The binder covers a stretch of strands and neighbouring loops on a glyoxalase/bleomycin resistance/dioxygenase family protein from Bacteroidota, a surface that mixes charged side chains with aromatic and aliphatic ones. All structures and binding effects here are computed; none of these binders has been made or tested.

Target sequence: MEFDRTGIILYTSEYKKCVEFYRNIIGLTKMFETENLTCFKFGGSYLMVELADEYRGTETESDRIKTCLRMNVPNVKELADKLTEKNVEVDYQEHSWGTIAKFFDPDGNLCAFRDSDTFEKQIIK

The starting design is an 82-residue minibinder that meets this surface with two helices and a C-terminal tail: GSSGLSSSTAERNAANALRRQRWLVAATARLAELQRQLAELEAKAAGAGGFSPEEQKEYYRLRREIRKTRRRIDYLKNPDRP

Co-folded model of the target and the binder:
């Protein structure tokens, strides 16, 4: 299977500090930024930092999703249907900003197929 | 342009929201059941002076399933994140 791009999202409560770390200390180049999300070039892939929603109560860090593995594809619906056919629970979403299919691997890591077309339109010219 | 979605897309998104709500209810119930089983196992081991090898395997299995279920619940509380 070939992907147009691959990447990872880090979900963090320390958004500003993480963005400063990757931008100023690691020296990554920004591809784009939206409210509470910054996407960096990361070798041949991308690294996103996104502010985690506040959650209260008795949750531990092991209760939180910390990452999302990303695979950019031209046709998200097609791949989502293939996964569903193989009995993978898929959350297929169409938004004004793009199309995405989210699912978990057998160890509970969050993964997503993201449509390439709307992703590429976000990149700063 | 406007932010409007097509009617077939809106129908699919509404169906997905209902499915996600059912998933959250089911995951919450599963978590409670897994936690009950873990507590029962721990109580039995405490009365017997520890886990047997079979009980140790079940302890780790329950902990893995609890972790996976808690992560699913976390996802389902904000499933529209980018």
């Amino acid at each position: 299977m070939e992907f147009d791009r691959t990447g990872i999202i880090l979900y963090t409560s320390e958004y500003k500090k993480c963005v400063e770390f990757y931008r100023n200390i690691i020296g990554l180049t920004k591809m784009f930024e939206t409210e509470n999300l910054t996407c960096f070039k990361f070798g041949g892939s991308y690294l996103m930092v996104e502010l985690a929603d506040e959650y209260r109560g008795t949750e531990t860090e092991s209760d939180r999703i910390k990452t999302c593995l990303r695979m950019n594809v031209p046709n998200v619906k097609e791949l989502a249907d293939k996964l569903t056919e193989k009995n993978v629970e898929v959350d297929y979403q169409e938004h004004s900003w793009g199309t995405i299919a989210k699912f978990f691997d057998p160890d509970g890591n969050l993964c997503a197929f993201r449509d390439s077309d709307t992703f590429e339109k976000q990149i700063i010219k | 342009g406007s932010s409007g979605l097509s009617s077939s897309t809106a129908e699919r998104n509404a169906a997905n929201a209902l499915r996600r709500q059912r998933w959250l209810v089911a995951a919450t119930a599963r978590l409670a059941e897994l936690q009950r089983q873990l507590a029962e196992l721990e109580a039995k081991a405490a009365g017997a002076g520890g886990f047997s090898p079979e009980e140790q395997k079940e302890y780790y299995r329950l902990r893995r399933e609890i972790r996976k279920t808690r992560r699913r619940i976390d996802y389902l509380k904000n499933p529209d994140r980018p």

Every substitution is in the binder. Each variant is built on and compared with the template, the best design up to that point.

## Variant 1

In the second helix, Arg71 hydrogen-bonds to the backbone of target Ser62, while Lys77 has no steady partner on the target. What do Arg71Asn and Lys77Asp do together?

Prediction: The variant is expected to bind worse, so the template stays. Asn71 rests on target Ile65, which binder Tyr75 no longer touches, and Asp77 forms a salt bridge with target Arg56. The lost hydrogen bond may matter, but neither substitution is isolated.

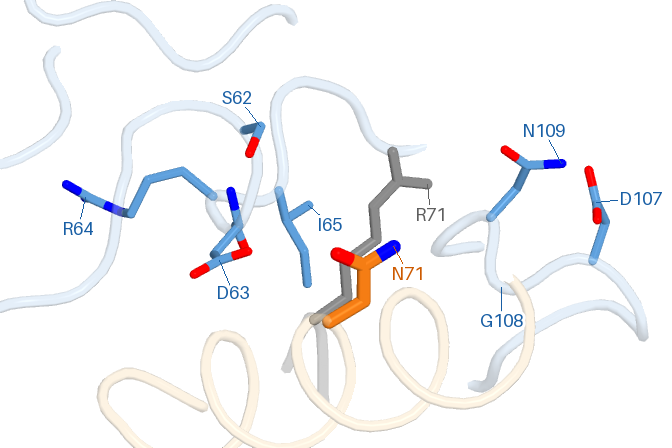
Arg71Asn near target Ser62, Arg64 and Ile65, with the old side chain gray, the new one orange and target residues blue. Throughout, dashed lines are the polar contacts of just the one model drawn; only those that persist from model to model count as bonds in the text.

## Variant 2

Pro82 ends the binder, lying against target Leu37 and hydrogen-bonding through its backbone to target Arg70. How does Pro82Gln fare?

Prediction: Predicted affinity increases, and this becomes the template. Gln82 keeps those contacts, reaches target Trp97, and adds backbone hydrogen bonds to target Glu50 and Lys102. Without proline's rigid ring, the terminus probably settles better among these residues.

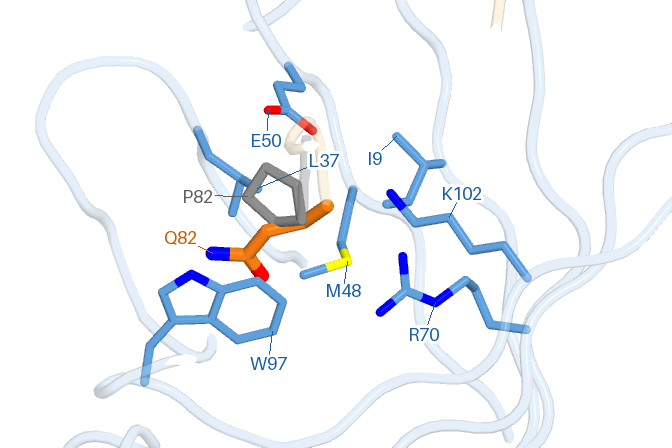
Pro82Gln with target Leu37, Glu50, Arg70, Trp97 and Lys102.

## Variant 3

Gly1, at the opposite end, makes no lasting target contact. Does Gly1Ser matter?

Prediction: Expected binding is about the same, and the template is kept. Ser1 also stays clear of the target, which likely explains the indifference.

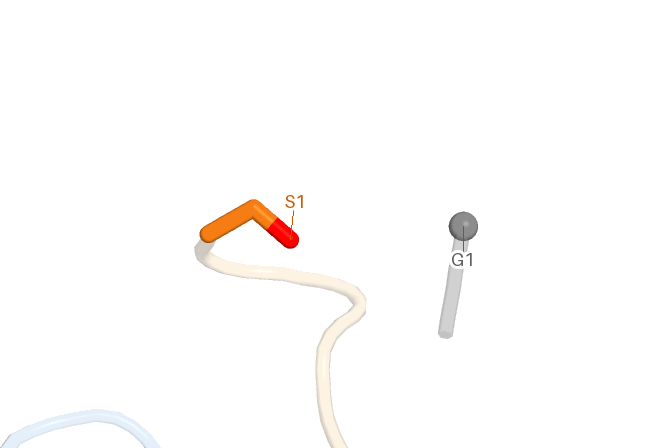
Gly1Ser, with the old binder overlaid on the new pose and no target residue near enough to draw.

## Variant 4

Trp23, in the first helix, lies across target Glu89, Val90 and Asp91. What follows from Trp23Tyr?

Prediction: The substitution is predicted to impair binding and is dropped. Tyr23 only grazes target Glu89. Tryptophan's larger ring system seems to cover this patch in a way that tyrosine cannot.

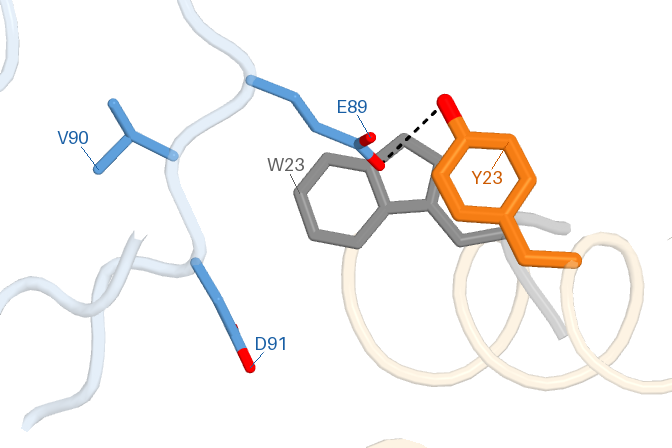
Trp23Tyr beside target Glu89, Val90 and Asp91.

## Variant 5

Trp23 covers that same patch, while Arg81 in the tail leans on target Tyr11 and bonds through its backbone to target Lys102. What about Trp23Gln with Arg81Met?

Prediction: The predicted effect is negative, and neither is kept. Met81 preserves the arginine's contacts, whereas Gln23 trades broad packing for a hydrogen bond to target Glu89. That makes position 23 the likelier cause.

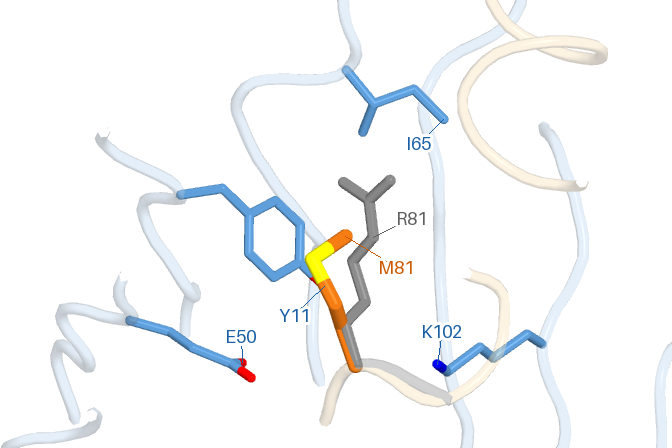
Arg81Met with target Tyr11 and Lys102.

## Variant 6

Arg72, in the second helix, packs against target Phe104, and Gln82 holds the terminus against target Leu37 and Trp97. How do Arg72Tyr and Gln82Pro compare?

Prediction: This is expected to be a weaker binder, leaving the template in place. Tyr72 still meets target Phe104, but Pro82 loses target Trp97, Glu50 and Lys102. Undoing the gain of variant 2 could account for the result.

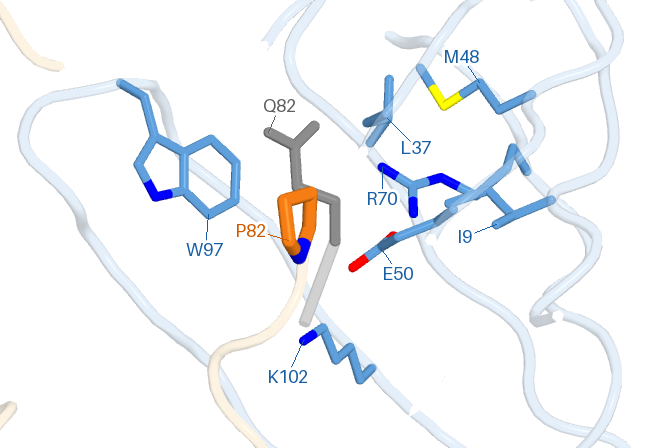
Gln82Pro among target Leu37, Glu50, Arg70, Trp97 and Lys102.

## Variant 7

With Arg72 on target Phe104 and Gln82 bonded through its backbone to target Glu50, Arg70 and Lys102, what do Arg72Lys and Gln82Glu change?

Prediction: Predicted affinity holds level, and the template stands. Lys72 stays on target Phe104 and pairs with target Glu89. Glu82 adds packing on target Met48 and a salt bridge to target Arg70, but loses the bond to target Lys102. These exchanges may simply balance.

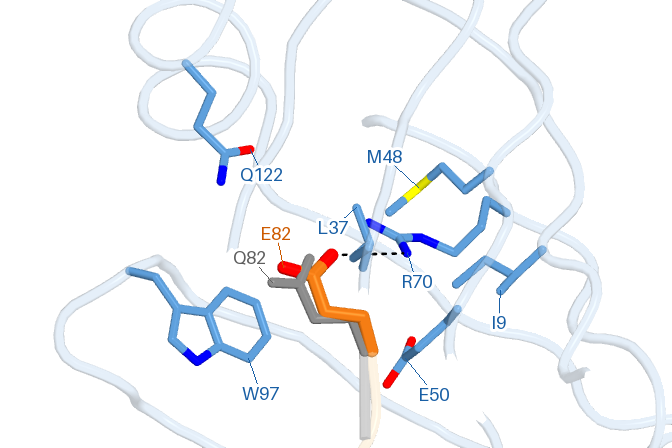
Gln82Glu with target Leu37, Met48, Glu50, Arg70 and Trp97.

## Variant 8

Tyr75, in the second helix, nestles among target Ile65, Asp91, Lys102, Phe104 and Leu110, hydrogen-bonding to Asp91 and Gln93 there. What is the effect of Tyr75Trp?

Prediction: The variant is predicted to bind worse and is set aside. Trp75 still bonds to target Asp91 and touches Lys102 and Phe104, but loses Ile65, Leu110 and Gln93. The bulkier ring probably fits poorly in a site that suits tyrosine's shape and hydroxyl.

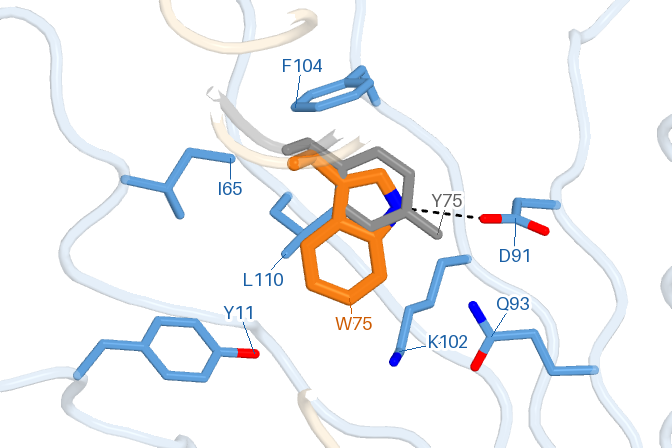
Tyr75Trp amid target Ile65, Asp91, Gln93, Lys102, Phe104 and Leu110.

## Variant 9

Arg20, in the first helix, packs against target Asp91 and forms a salt bridge with it. What happens with Arg20Leu?

Prediction: Little change in binding is expected, so Arg20 stays. Leu20 keeps the packing, and binder Asn16 picks up a hydrogen bond to target Asp91, perhaps offsetting the lost charge pair.

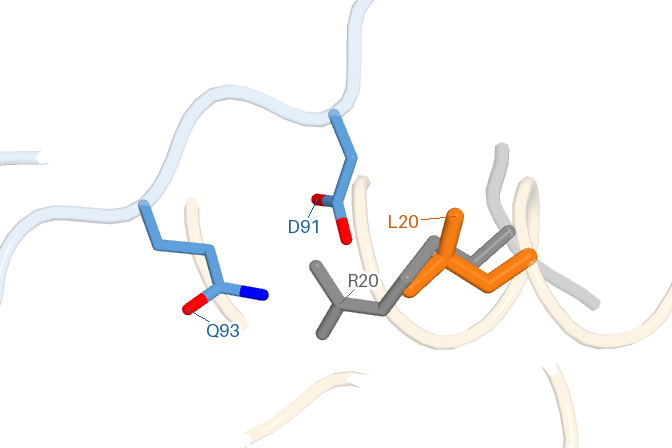
Arg20Leu near target Asp91 and Gln93.

## Variant 10

Asp80, in the tail, touches target His95. How does Asp80Trp affect binding?

Prediction: The predicted effect is neutral, and the template carries on. Trp80 touches the same histidine and finds no further partner, so its extra surface apparently goes unused.

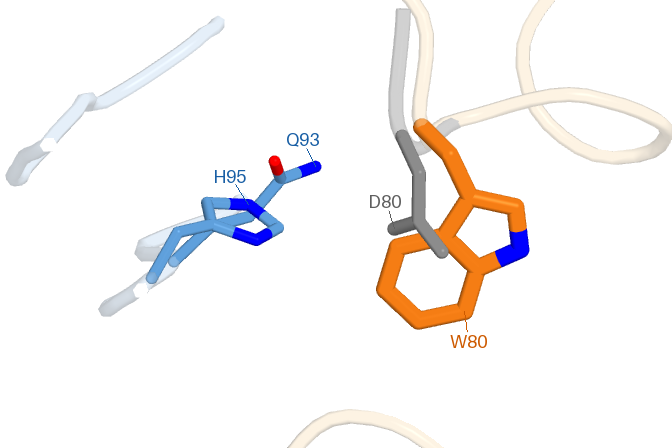
Asp80Trp beside target Gln93 and His95.

## Variant 11

Arg12, in the first helix, forms a salt bridge with target Glu94. Does Arg12Met make a difference?

Prediction: The variant is expected to bind about as well and is not adopted. Met12 lies against target Tyr92 and Glu94, and this packing may substitute for the charge pair.

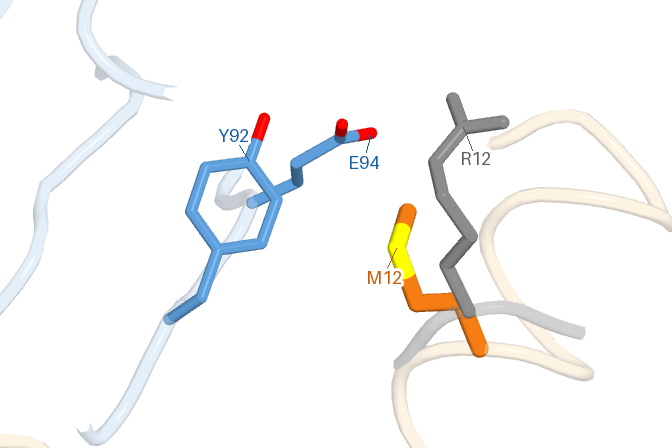
Arg12Met with target Tyr92 and Glu94.

## Variant 12

Arg20 pairs with target Asp91, and Gln82 rests on target Leu37 and Trp97. What comes of combining Arg20Tyr and Gln82Tyr?

Prediction: Predicted affinity decreases, and both are discarded. Tyr20 hydrogen-bonds to target Asp91 and Gln93, while Tyr82 leaves its site for target Tyr11, Ile65 and Leu110. The displaced terminus is a plausible cause, though the pair cannot be separated.

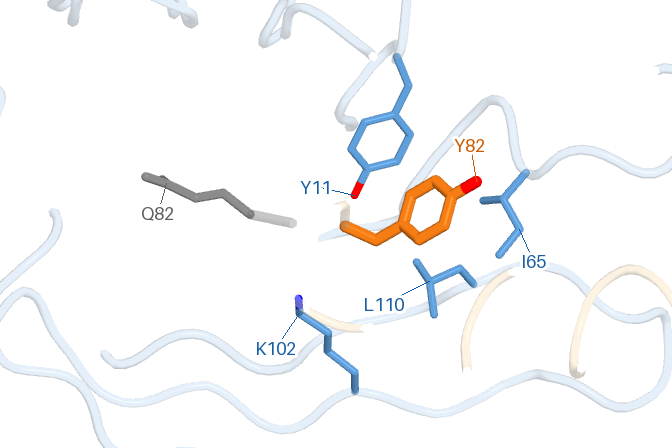
Gln82Tyr with target Tyr11, Ile65, Lys102 and Leu110, the old binder overlaid on the new pose.

## Variant 13

Trp23 spans target Glu89 to Asp91, and the Gln82 backbone bonds to target Glu50, Arg70 and Lys102. How do Trp23Arg and Gln82Pro fare?

Prediction: The variant is predicted to bind far worse, so the template stays. Arg23 forms a salt bridge with target Glu89 but leaves Val90 and Asp91, and Pro82 gives up the bonds to target Glu50 and Lys102. Losses at both sites probably add up.

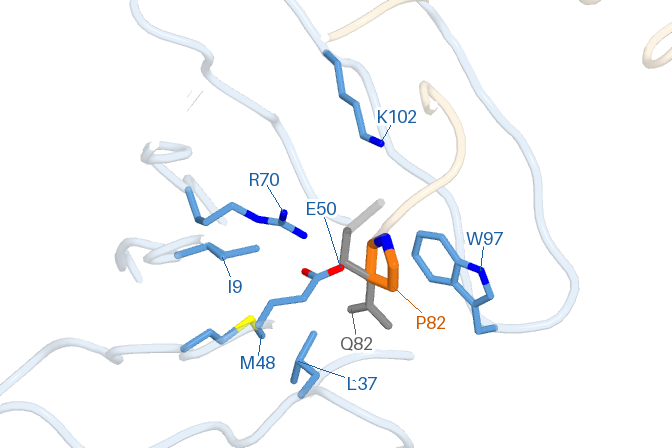
Gln82Pro with target Leu37, Glu50, Arg70, Trp97 and Lys102.

## Variant 14

Leu5, in the N-terminal loop, packs against target His95. What does Leu5Gln do?

Prediction: Expected binding is essentially unchanged, and Leu5 is retained. Gln5 has no steady target partner. The leucine's contact also vanishes in variants 3 and 11 without predicted cost, suggesting that it contributes little.

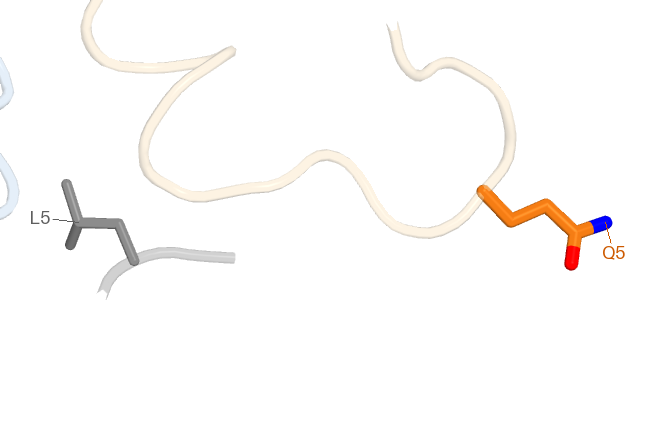
Leu5Gln, with the old binder overlaid on the new pose and no target residue close enough to show.

## Variant 15

Arg71 now lies on target Asp63 and Ile65 and bonds to the backbone of target Arg64 and Gly108; Lys77 just brushes target Glu59. What about Arg71Trp with Lys77Tyr?

Prediction: Predicted affinity is much the same, and the template remains. Trp71 covers target Asp63, Ile65 and Gly108 and bonds to the Ser62 backbone, while Tyr77 hardly reaches target Arg56. Tryptophan, also large and a hydrogen-bond donor, may stand in for arginine.

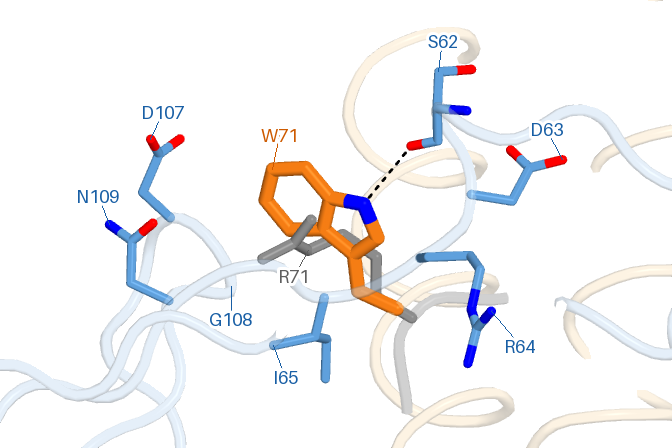
Arg71Trp among target Ser62, Asp63, Arg64, Ile65 and Gly108.

## Variant 16

Asp74, in the second helix, forms a salt bridge with target Arg64 and bonds to the backbone of target Ile65; Gln82 sits on target Leu37 and Trp97. What do Asp74Ile and Gln82Arg bring?

Prediction: The pair is predicted to improve binding, and both enter the template. Ile74 packs on target Glu59 and Asp63, and binder Arg81 takes up a bond to the target Ile65 backbone. Arg82 keeps the packing and the backbone bonds to target Glu50 and Arg70, though it nears the like-charged target Arg114. The contacts do not clearly explain the gain, and neither substitution can be credited alone.

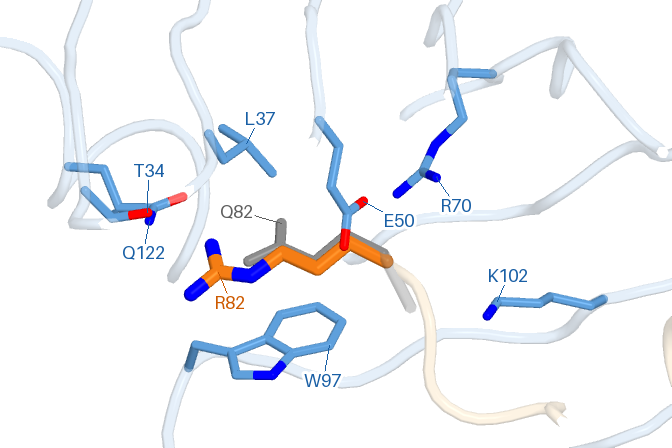
Gln82Arg with target Leu37, Glu50, Arg70 and Trp97.

## Variant 17

Arg81 touches target Tyr11, bonds to the backbone of target Ile65, and uses its own backbone to reach target Lys102. How does Arg81Asn compare?

Prediction: No real shift in binding is expected, so Arg81 stays. Asn81 loses the bond to target Ile65 but keeps the rest, which apparently does not require arginine.

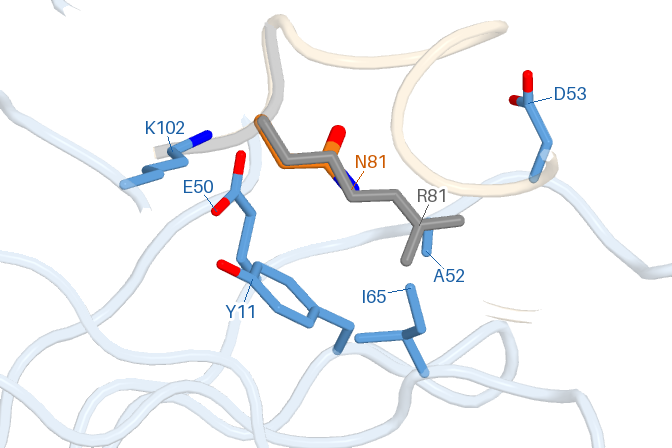
Arg81Asn near target Tyr11, Ile65 and Lys102.

## Variant 18

Asn16, in the first helix, hydrogen-bonds to the backbone of target Tyr92. What is the result of Asn16Met?

Prediction: This is expected to be a stronger binder, and it becomes the template. Met16 lies along target Asp91 and Tyr92. Covering the strand with a flexible nonpolar chain is probably worth more than the hydrogen bond it replaces.

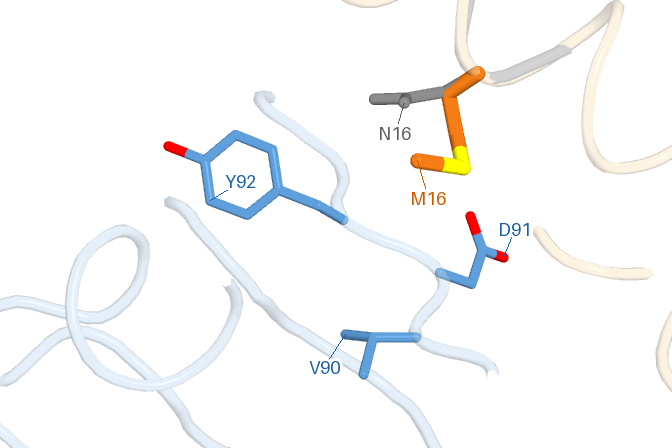
Asn16Met beside target Val90, Asp91 and Tyr92.

## What this target wants

Variant 18 is the best design overall. It carries Asn16Met, Asp74Ile and arginine in place of the original Pro82, and is predicted to bind far better than the start, with a confidently modelled interface.

Final sequence: GSSGLSSSTAERNAAMALRRQRWLVAATARLAELQRQLAELEAKAAGAGGFSPEEQKEYYRLRREIRKTRRRIIYLKNPDRR

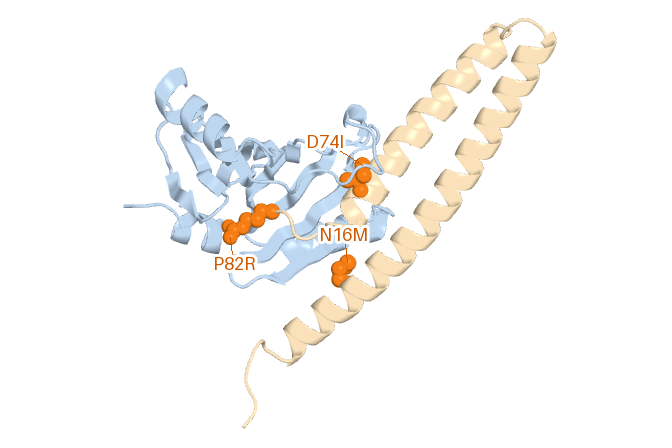
The final complex, target pale blue and binder pale orange, with side chains that differ from the start as orange spheres.

On the first helix, the predictions favor broad packing against target residues 89 to 92: methionine at binder position 16 and tryptophan at 23. On the second, they favor Tyr75 against target Asp91, Lys102, Phe104 and Leu110, and seemingly a large hydrogen-bond donor at 71. Isoleucine at 74 is supported only alongside Arg82.

At binder position 82, the predictions favor a long, flexible residue that rests on target Leu37 and Trp97 while its backbone bonds to target Glu50 and Arg70. Binder positions 1, 5, 12, 20, 80 and 81 tolerate the single substitutions tried.

The predictions argue against replacing Trp23, enlarging Tyr75 or keeping proline at the terminus, and less firmly against tyrosine there or the pairing of Asn71 with Asp77. A new salt bridge alone is no sign of better predicted binding on this surface.